# Mutating a helical minibinder against RecX

The starting design is a 90-residue, four-helix minibinder directed at regulatory protein RecX from Sphingobacteriales.

Target sequence: MDIVKVRKIKLSLPQALEKIKHWCAYQERAHYETRGKLYDYGLSSSDIEEALAVLVSENYLNEERFAETFARGKFRIKQWGKNKIKAELKFKKVSDYSINKALKQIDHTDYRKTIEKLITRKLRETKEKVPYKKNYKVLQYLMSRGFEHDIVSDILKLKND

Starting binder sequence: GVSPESLEEFHRLVQKLIEKAEAAGDEDALEELQEYLQGSENPNLTPEQFYDLVREAGDVHQMLVARGIMEADPEMQELRDAAEDAFFSQ

Modelled complex:
């Protein structure tokens, strides 16, 4: 029943550049993702590399800017921990250099405050009554959001003392 | 706007992701997916808003695949392509 009629469009290099610049201007894009989009436009490998070079030279693409914007948004808006942010950026083929640089921009104090708020909320919401099981559930939740085991465990110990 | 067929496909695919996240005990993914499903019930949903929901659900899908919780579902990419075409069309 799905009537998805996505046709592979074979654009010329100038047509692809016009379309891809608009696509990049909407939001920051990873190089890997952009390469895939250009492939879907039907470009040859050499035209894809030429288009990417143009996008980089004209500052439509910047891996460090992408990583920083991504990390900031996921932390501020979705309250993701650094491990989840890093894993997602790796899946998007961002270099370790750009990932590490982006993660360093997250303020340590804000990061710890976010962990504290999430722990407090999750402790209140968790129905488990046995203290060590409750702490375990809270720990697993924070880790699933990408927060580091040691930081979460330390904060949980302080709240139980 | 957003076609009823695309919405039905989104609901079906997100429900599949929910079942996988639930079986794995991934409470964070469950919370995100349920939020996206609820967001798609907006009667005034725009192509931009739909594209954003599909993109976010696709990110959860990629993470579930990377964690070995499920295999890649090519229908997720097909839905993302359709949502992009609808939003970025001239």
């Amino acid at each position: 029943m799905d009537i998805v009629k996505v046709r592979k469009i074979k654009l010329s290099l100038p047509q692809a550049l016009e379309k891809i610049k608009h696509w990049c201007a909407y939001q920051e894009r990873a190089h890997y993702e952009t390469r895939g989009k250009l492939y879907d436009y039907g470009l040859s490998s050499s035209d894809i590399e030429e288009a990417l070079a143009v996008l980089v030279s004209e500052n439509y693409l910047n891996e460090e800017r992408f990583a920083e914007t991504f990390a900031r948004g996921k932390f501020r808006i979705k309250q993701w921990g650094k491990n989840k942010i890093k894993a997602e950026l790796k899946f998007k083929k961002v270099s370790d250099y750009s990932i590490n640089k982006a993660l360093k921009q997250i303020d340590h104090t804000d990061y710890r405050k976010t962990i504290e708020k999430l722990i407090t909320r999750k402790l209140r919401e968790t129905k488990e009554k046995v203290p060590y099981k409750k702490n375990y559930k809270v720990l697993q939740y924070l880790m699933s959001r990408g927060f580091e085991h040691d930081i979460v465990s330390d904060i949980l110990k302080l709240k139980n003392d | 706007g957003v076609s009823p067929e695309s919405l039905e496909e989104f609901h079906r695919l997100v429900q599949k992701l929910i079942e996988k996240a639930e079986a794995a005990g991934d409470e964070d993914a469950l919370e995100e997916l349920q939020e996206y499903l609820q967001g798609s019930e907006n009667p005034n949903l725009t192509p931009e808003q739909f594209y954003d929901l599909v993109r976010e659900a696709g990110d959860v899908h990629q993470m579930l695949v990377a964690r070995g919780i499920m295999e890649a579902d090519p229908e997720m990419q097909e839905l993302r392509d359709a949502a992009e075409d609808a939003f970025f069309s001239q």

All structures and binding effects here are model predictions, so experiments might show something different.

The binder meets the target with helices 2, 3 and 4. Binder Y51, F87 and F88 gather around target Y26, with F88 also resting against target W23 and Y51 hydrogen-bonding to target R29. Binder E48 and D52 add hydrogen bonds to target Y26. Farther along helix 3, binder Q62 and A66 lie against target F91, and binder M63 against target A87 and E88.

Much of the remaining interface pairs acids on the binder with bases on the target. On helix 2, E27, D28 and E32 form salt bridges among target K84, K122 and R145. Binder E56, D59 and E84 pair with target K78, K92 and K37, respectively. Below, residues belong to the binder unless marked as the target's.

## 1. L17Q

The model suggests that L17Q leaves affinity about where it was. Position 17 is on helix 1, and neither leucine nor the more polar glutamine makes lasting contact with the target. The starting design remains the best design so far.

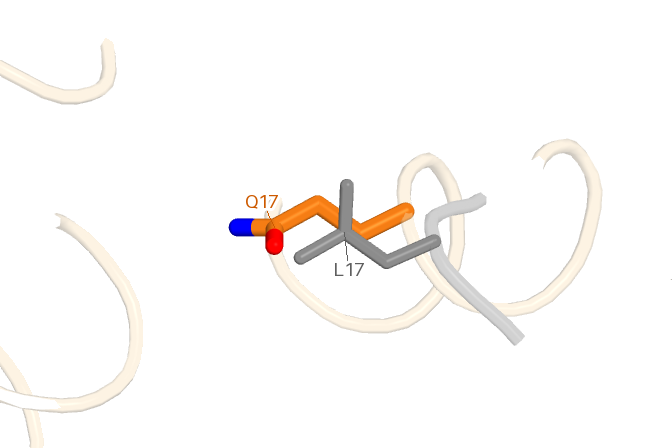
Close-up of L17Q, with the old side chain gray and the new one orange; target residues, blue in these views, are too distant to appear here. Throughout, dashed lines are the polar contacts of just the one model drawn; only those that persist from model to model count as bonds in the text.

## 2. Y51D, Q62F and F88M

For Y51D, Q62F and F88M, the predicted outcome is a large loss of affinity. Beforehand, Y51 and F88 both touch target Y26, and Q62 lies against target F91. The mutant cannot be placed reliably, so its contacts are unknown. Taking two aromatic rings away from one patch is a plausible cause, though the added bulk at position 62 may also matter. None of the mutations is kept.

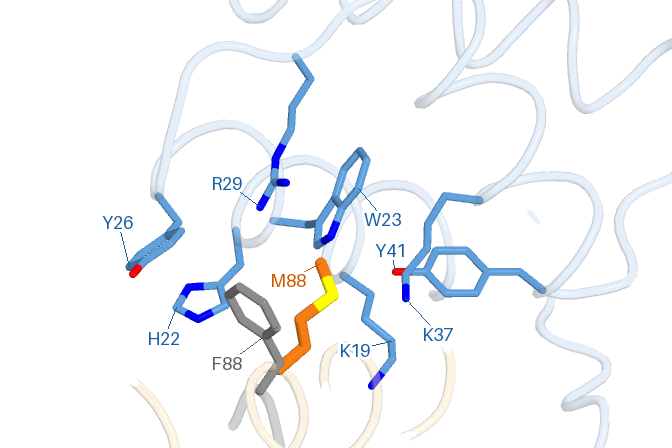
F88M with target H22, W23, Y26 and R29.

## 3. D26L, E32I and E48Y

With D26L, E32I and E48Y in place, the target is predicted to be engaged far worse than by the best design so far. Loop residue D26 has no stable partner, but E32 hydrogen-bonds to target W80 and pairs with target K84, while E48 hydrogen-bonds to target Y26. No dependable binding arrangement emerges for the mutant, which is dropped. Isoleucine cannot make glutamate's polar contacts, and shedding three negative charges may suit this largely basic site poorly.

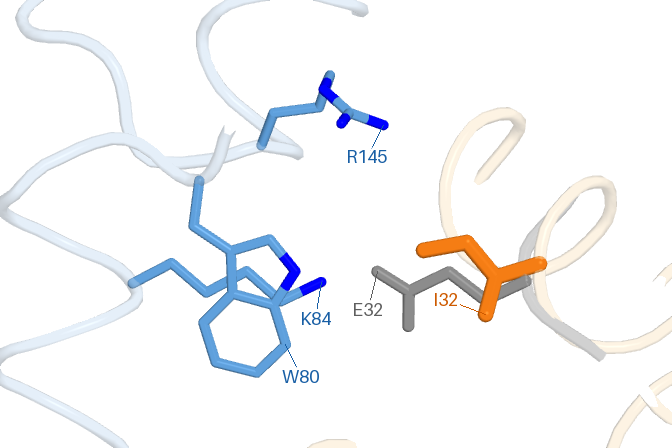
E32I with target W80, K84 and R145.

## 4. D26E, E32D and F88L

Going by the model, D26E, E32D and F88L probably leave the binder holding the target far less tightly. These mutations look conservative, yet the binder's position becomes uncertain. Aspartate at 32 may fall short of target W80 and K84, and leucine at 88 lacks the flat ring that lay against target W23 and Y26. The effects cannot be separated, and the starting design stays.

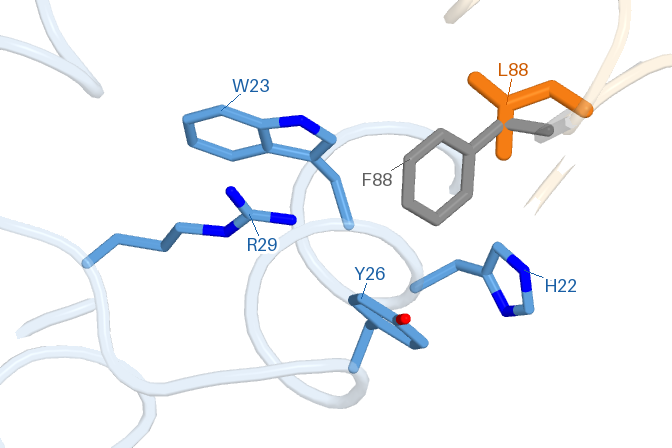
F88L with target H22, W23, Y26 and R29.

## 5. D59E

The model suggests that D59E leaves affinity roughly unchanged. On helix 3, D59 forms a salt bridge with target K92 while sitting near the like charge of target E88. The longer glutamate pairs with target K74 instead. Elsewhere, E27 loses contact with target Y141, E32 with target K84, and M63 with target E88. The changes appear to balance out, and the mutation is not adopted here.

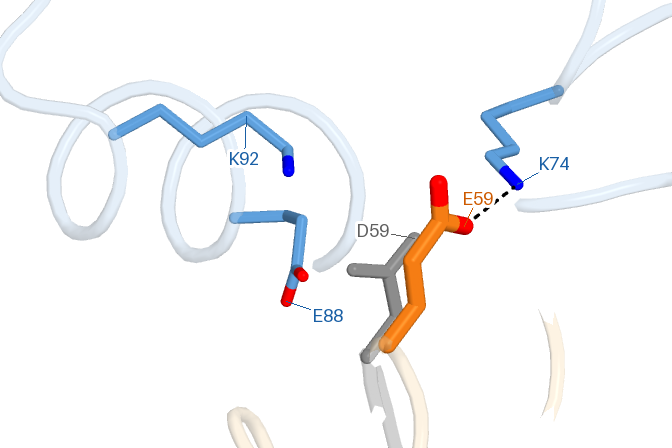
D59E with target K74, E88 and K92.

## 6. H11R, D52Q and M63R

For H11R, D52Q and M63R, the prediction is a gain of affinity. Where methionine only rested against target A87 and E88, R63 forms a salt bridge with target E88 and lies against target F91, although it also approaches the positive target K84. Arginine plausibly suits this spot because it offers both a charge and a long side chain for packing. Position 52 moves its hydrogen bond from target Y26 to target Q27, and position 11 has no lasting contact before or after.

The binder also shifts. Its G1, S3 and S6 gain hydrogen bonds to target M1, D2 and I3, while E27 lets go of target K122 and Y141, and D28 no longer packs against target R145. No single mutation can take the credit. All three are carried forward in the new best design so far.

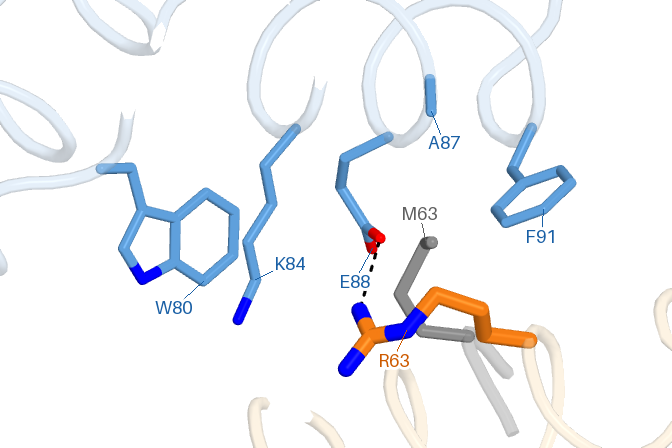
M63R with target W80, K84, A87, E88 and F91.

## 7. F88A

With F88A in place, predicted binding is far weaker than for the best design so far. In that design, the F88 ring on helix 4 nestles against target H22, W23 and Y26. Alanine leaves only a methyl group, and the model no longer settles on a bound arrangement. Because this mutation comes alone, it shows that the prediction depends on F88, most likely through the aromatic surface it covers. Phenylalanine stays.

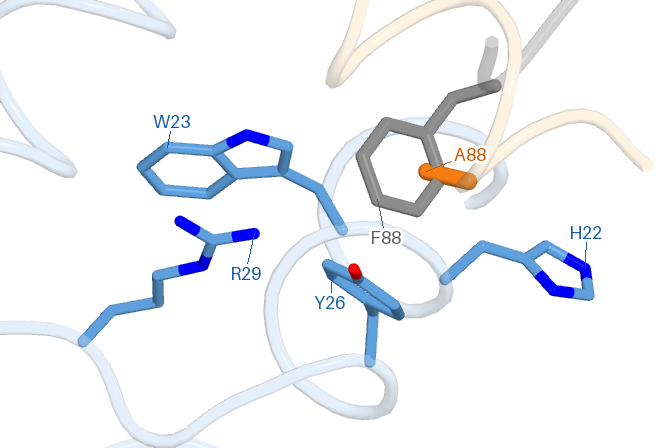
F88A with target H22, W23, Y26 and R29.

## 8. Y51N, F87L and F88E

Y51N, F87L and F88E are expected to leave the binder holding the target much less tightly. All three original rings touch target Y26, and F87 also reaches target M1. The mutant has no trustworthy placement and is discarded. Losing F88 could be enough, judging from F88A, and a charged glutamate would be costly to bury against aromatic rings.

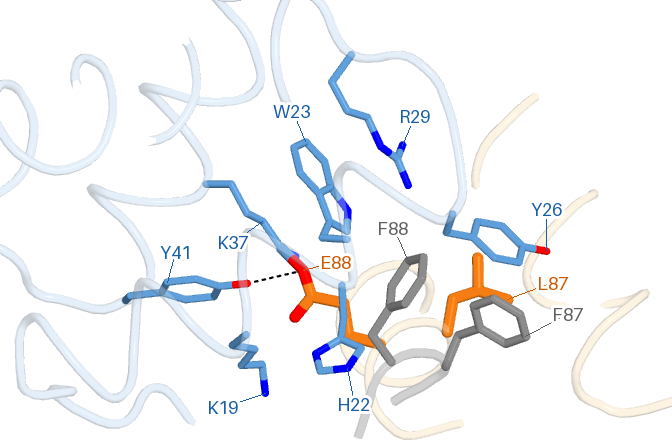
F88E and F87L with target H22, W23, Y26 and R29.

## 9. D59S

The model suggests that D59S leaves affinity far lower than before. Serine removes the repulsion with target E88, but also the charge that paired with target K92, and the binding geometry becomes unclear. Since glutamate was tolerated in mutant 5, the likely requirement is a negative charge near the target's lysines, with some freedom in length. The serine is not kept.

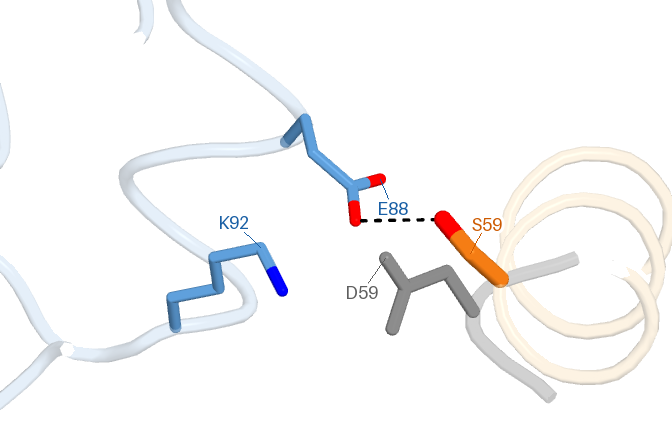
D59S with target E88 and K92.

## 10. E84D

For E84D, the computed result is a large drop in affinity. On helix 4, E84 forms a salt bridge with target K37, close to the like-charged target E33. Aspartate keeps the charge but is one methylene shorter, and the model cannot dock this mutant with confidence. Reach may be what matters, with the shorter acid unable to meet the lysine well. Glutamate stays.

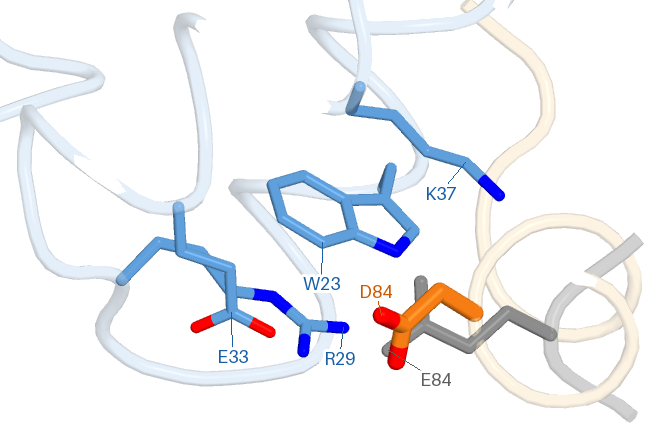
E84D with target W23, R29, E33 and K37.

## 11. D59F, A82L and Q90K

With D59F, A82L and Q90K in place, the modelled binder engages the target far worse than the best design so far. Originally, A82 only grazes target I3 and V4, and the terminal Q90 only brushes target M1, whereas D59 pairs with target K92. The new contacts cannot be read reliably. Losing the acid at 59 would fit the D59S result, though the other mutations may contribute. All three are set aside.

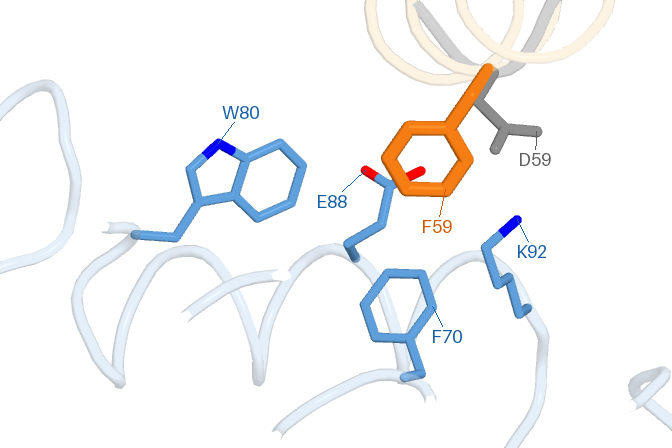
D59F with target F70, W80, E88 and K92.

## 12. Y51L, R80L and F87L

By the model's estimate, Y51L, R80L and F87L probably loosen binding greatly. Leucine can reproduce neither the hydrogen bond from Y51 to target R29 nor the salt bridge from R80 to target E33, and it replaces two rings beside target Y26. The mutant finds no convincing position and is dropped. Keeping F88 is evidently not sufficient, and its neighbours may need more than hydrophobicity alone.

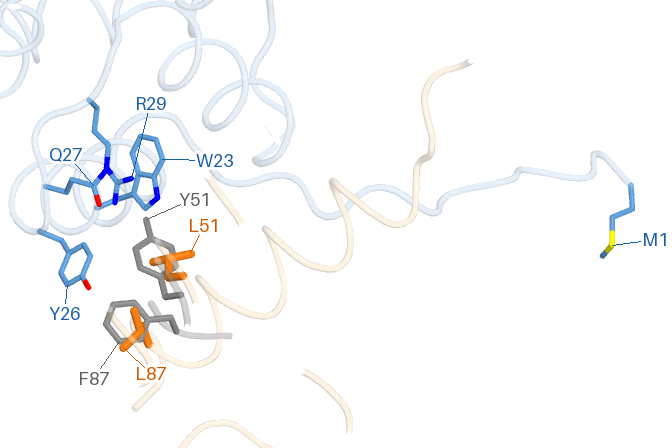
Y51L and F87L with target M1, W23, Y26, Q27 and R29.

## 13. A66L, A86Y and F88K

The model suggests that A66L, A86Y and F88K leave affinity much lower. The small A66 and A86 sit against target F91 and M1, respectively, where larger side chains might crowd the interface. Lysine at 88 puts a flexible, charged chain in place of the ring against target H22, W23 and Y26. That is the likeliest cause given F88A, but there is no reliable complex to confirm it. None is carried forward.

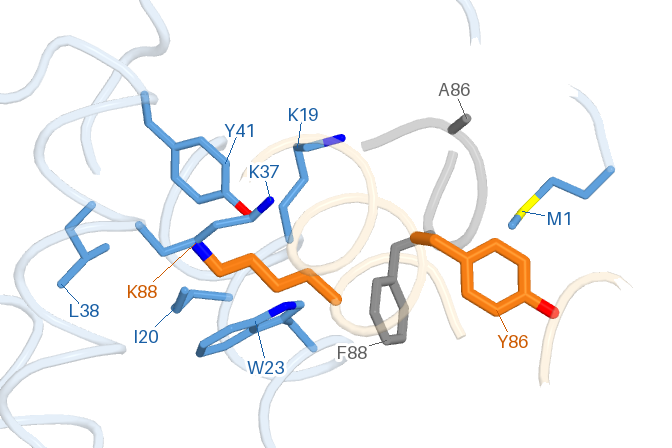
F88K and A86Y with target M1, K19, W23, K37 and Y41.

## 14. I18M

For I18M, the predicted outcome is a gain of affinity. Neither side chain at this helix 1 position makes steady contact with the target. Elsewhere, Q52 gains a hydrogen bond to target Y26, while G1, S3 and S6 lose theirs to the target's N-terminus. These contacts do not clearly explain the gain, though flexible methionine may alter how the binder's own helices fit together. I18M joins the best design so far.

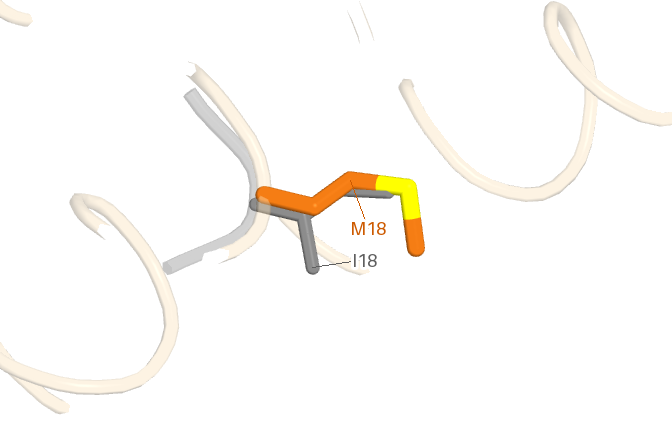
I18M, with no target residue near enough to be drawn.

## 15. L17Q, D59E and Q77K

With L17Q, D59E and Q77K in place, the target is predicted to be engaged better than by the best design so far. On helix 4, Q77 had no stable partner, but K77 forms a salt bridge with target D40. E59 keeps the pairing with target K92 and adds target K74, while remaining near target E88. Position 17 still makes no lasting contact. Meanwhile, R63 comes to rest against target W80, and R80 loses its bridge to target E33.

L17Q and D59E were each about neutral alone, which makes Q77K a tempting explanation. Those tests used the starting design, however, so the gain belongs to the combination. All three are kept.

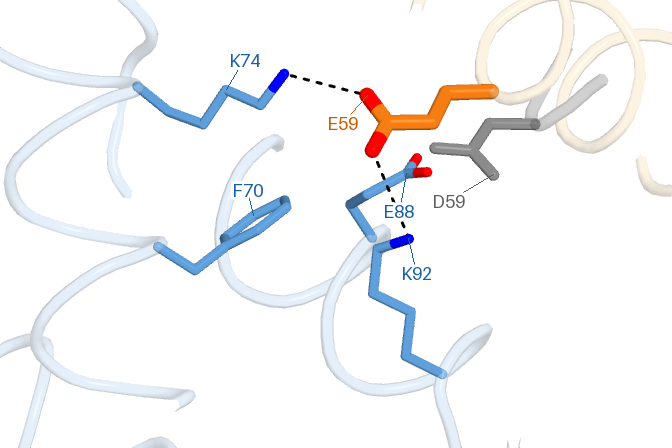
D59E with target F70, K74, E88 and K92.

## 16. Q15R, N42D and A72D

Q15R, N42D and A72D are expected to leave the binder holding the target about as tightly. Position 15 is on helix 1 and the other two are in loops, and none contacts the target steadily before or after. Charges without partners seem to add little here, and the mutations are not kept.

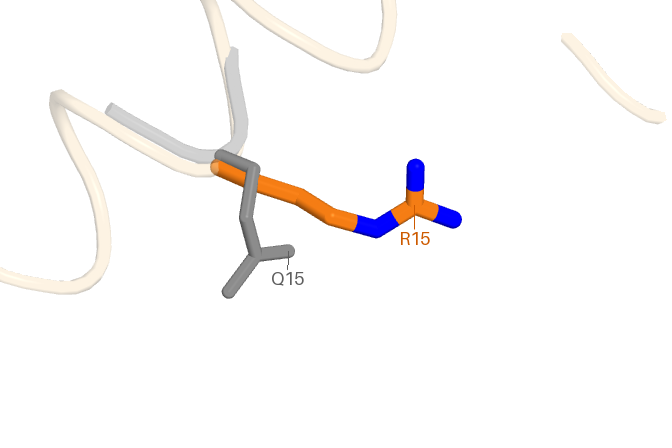
Q15R, with no target residue near enough to be drawn.

## The final design and what the target wants

The best design overall is mutant 15, which carries H11R, L17Q, I18M, D52Q, D59E, M63R and Q77K. It is predicted to bind far better than the starting design, and its interface is modelled with confidence.

Final binder sequence: GVSPESLEEFRRLVQKQMEKAEAAGDEDALEELQEYLQGSENPNLTPEQFYQLVREAGEVHQRLVARGIMEADPEMKELRDAAEDAFFSQ

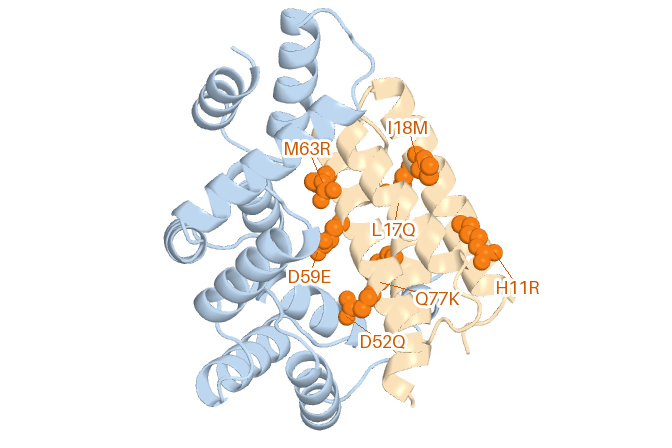
The whole final complex, with the target pale blue, the binder pale orange and the side chains that differ from the start shown as orange spheres.

The predictions favor an aromatic cluster against target H22, W23 and Y26. The evidence is clearest for phenylalanine at 88. Y51 and F87 also look worth preserving, although they were only changed alongside other residues. Around them, E48 and Q52 supply hydrogen bonds to target Y26, with Q52 also reaching target Q27.

They also favor well-placed acids facing the target's basic residues. Position 59 accepts aspartate or glutamate near target K74 and K92, whereas position 84 appears to need glutamate's length for target K37. In the final complex, E27, D28 and E32 pair among target K122, R145 and K84, and E35 and E56 meet target K78, though none of these acids was tested alone.

Positive side chains appear to fit where the target offers an acid: R55 at target E33, K77 at target D40, and R63 at target E88, where it also lies against target W80 and F91. Away from the interface, methionine is preferred to isoleucine at 18. The changes to avoid, according to the predictions, are stripping rings from the aromatic cluster, removing the charge at 59 and shortening the acid at 84.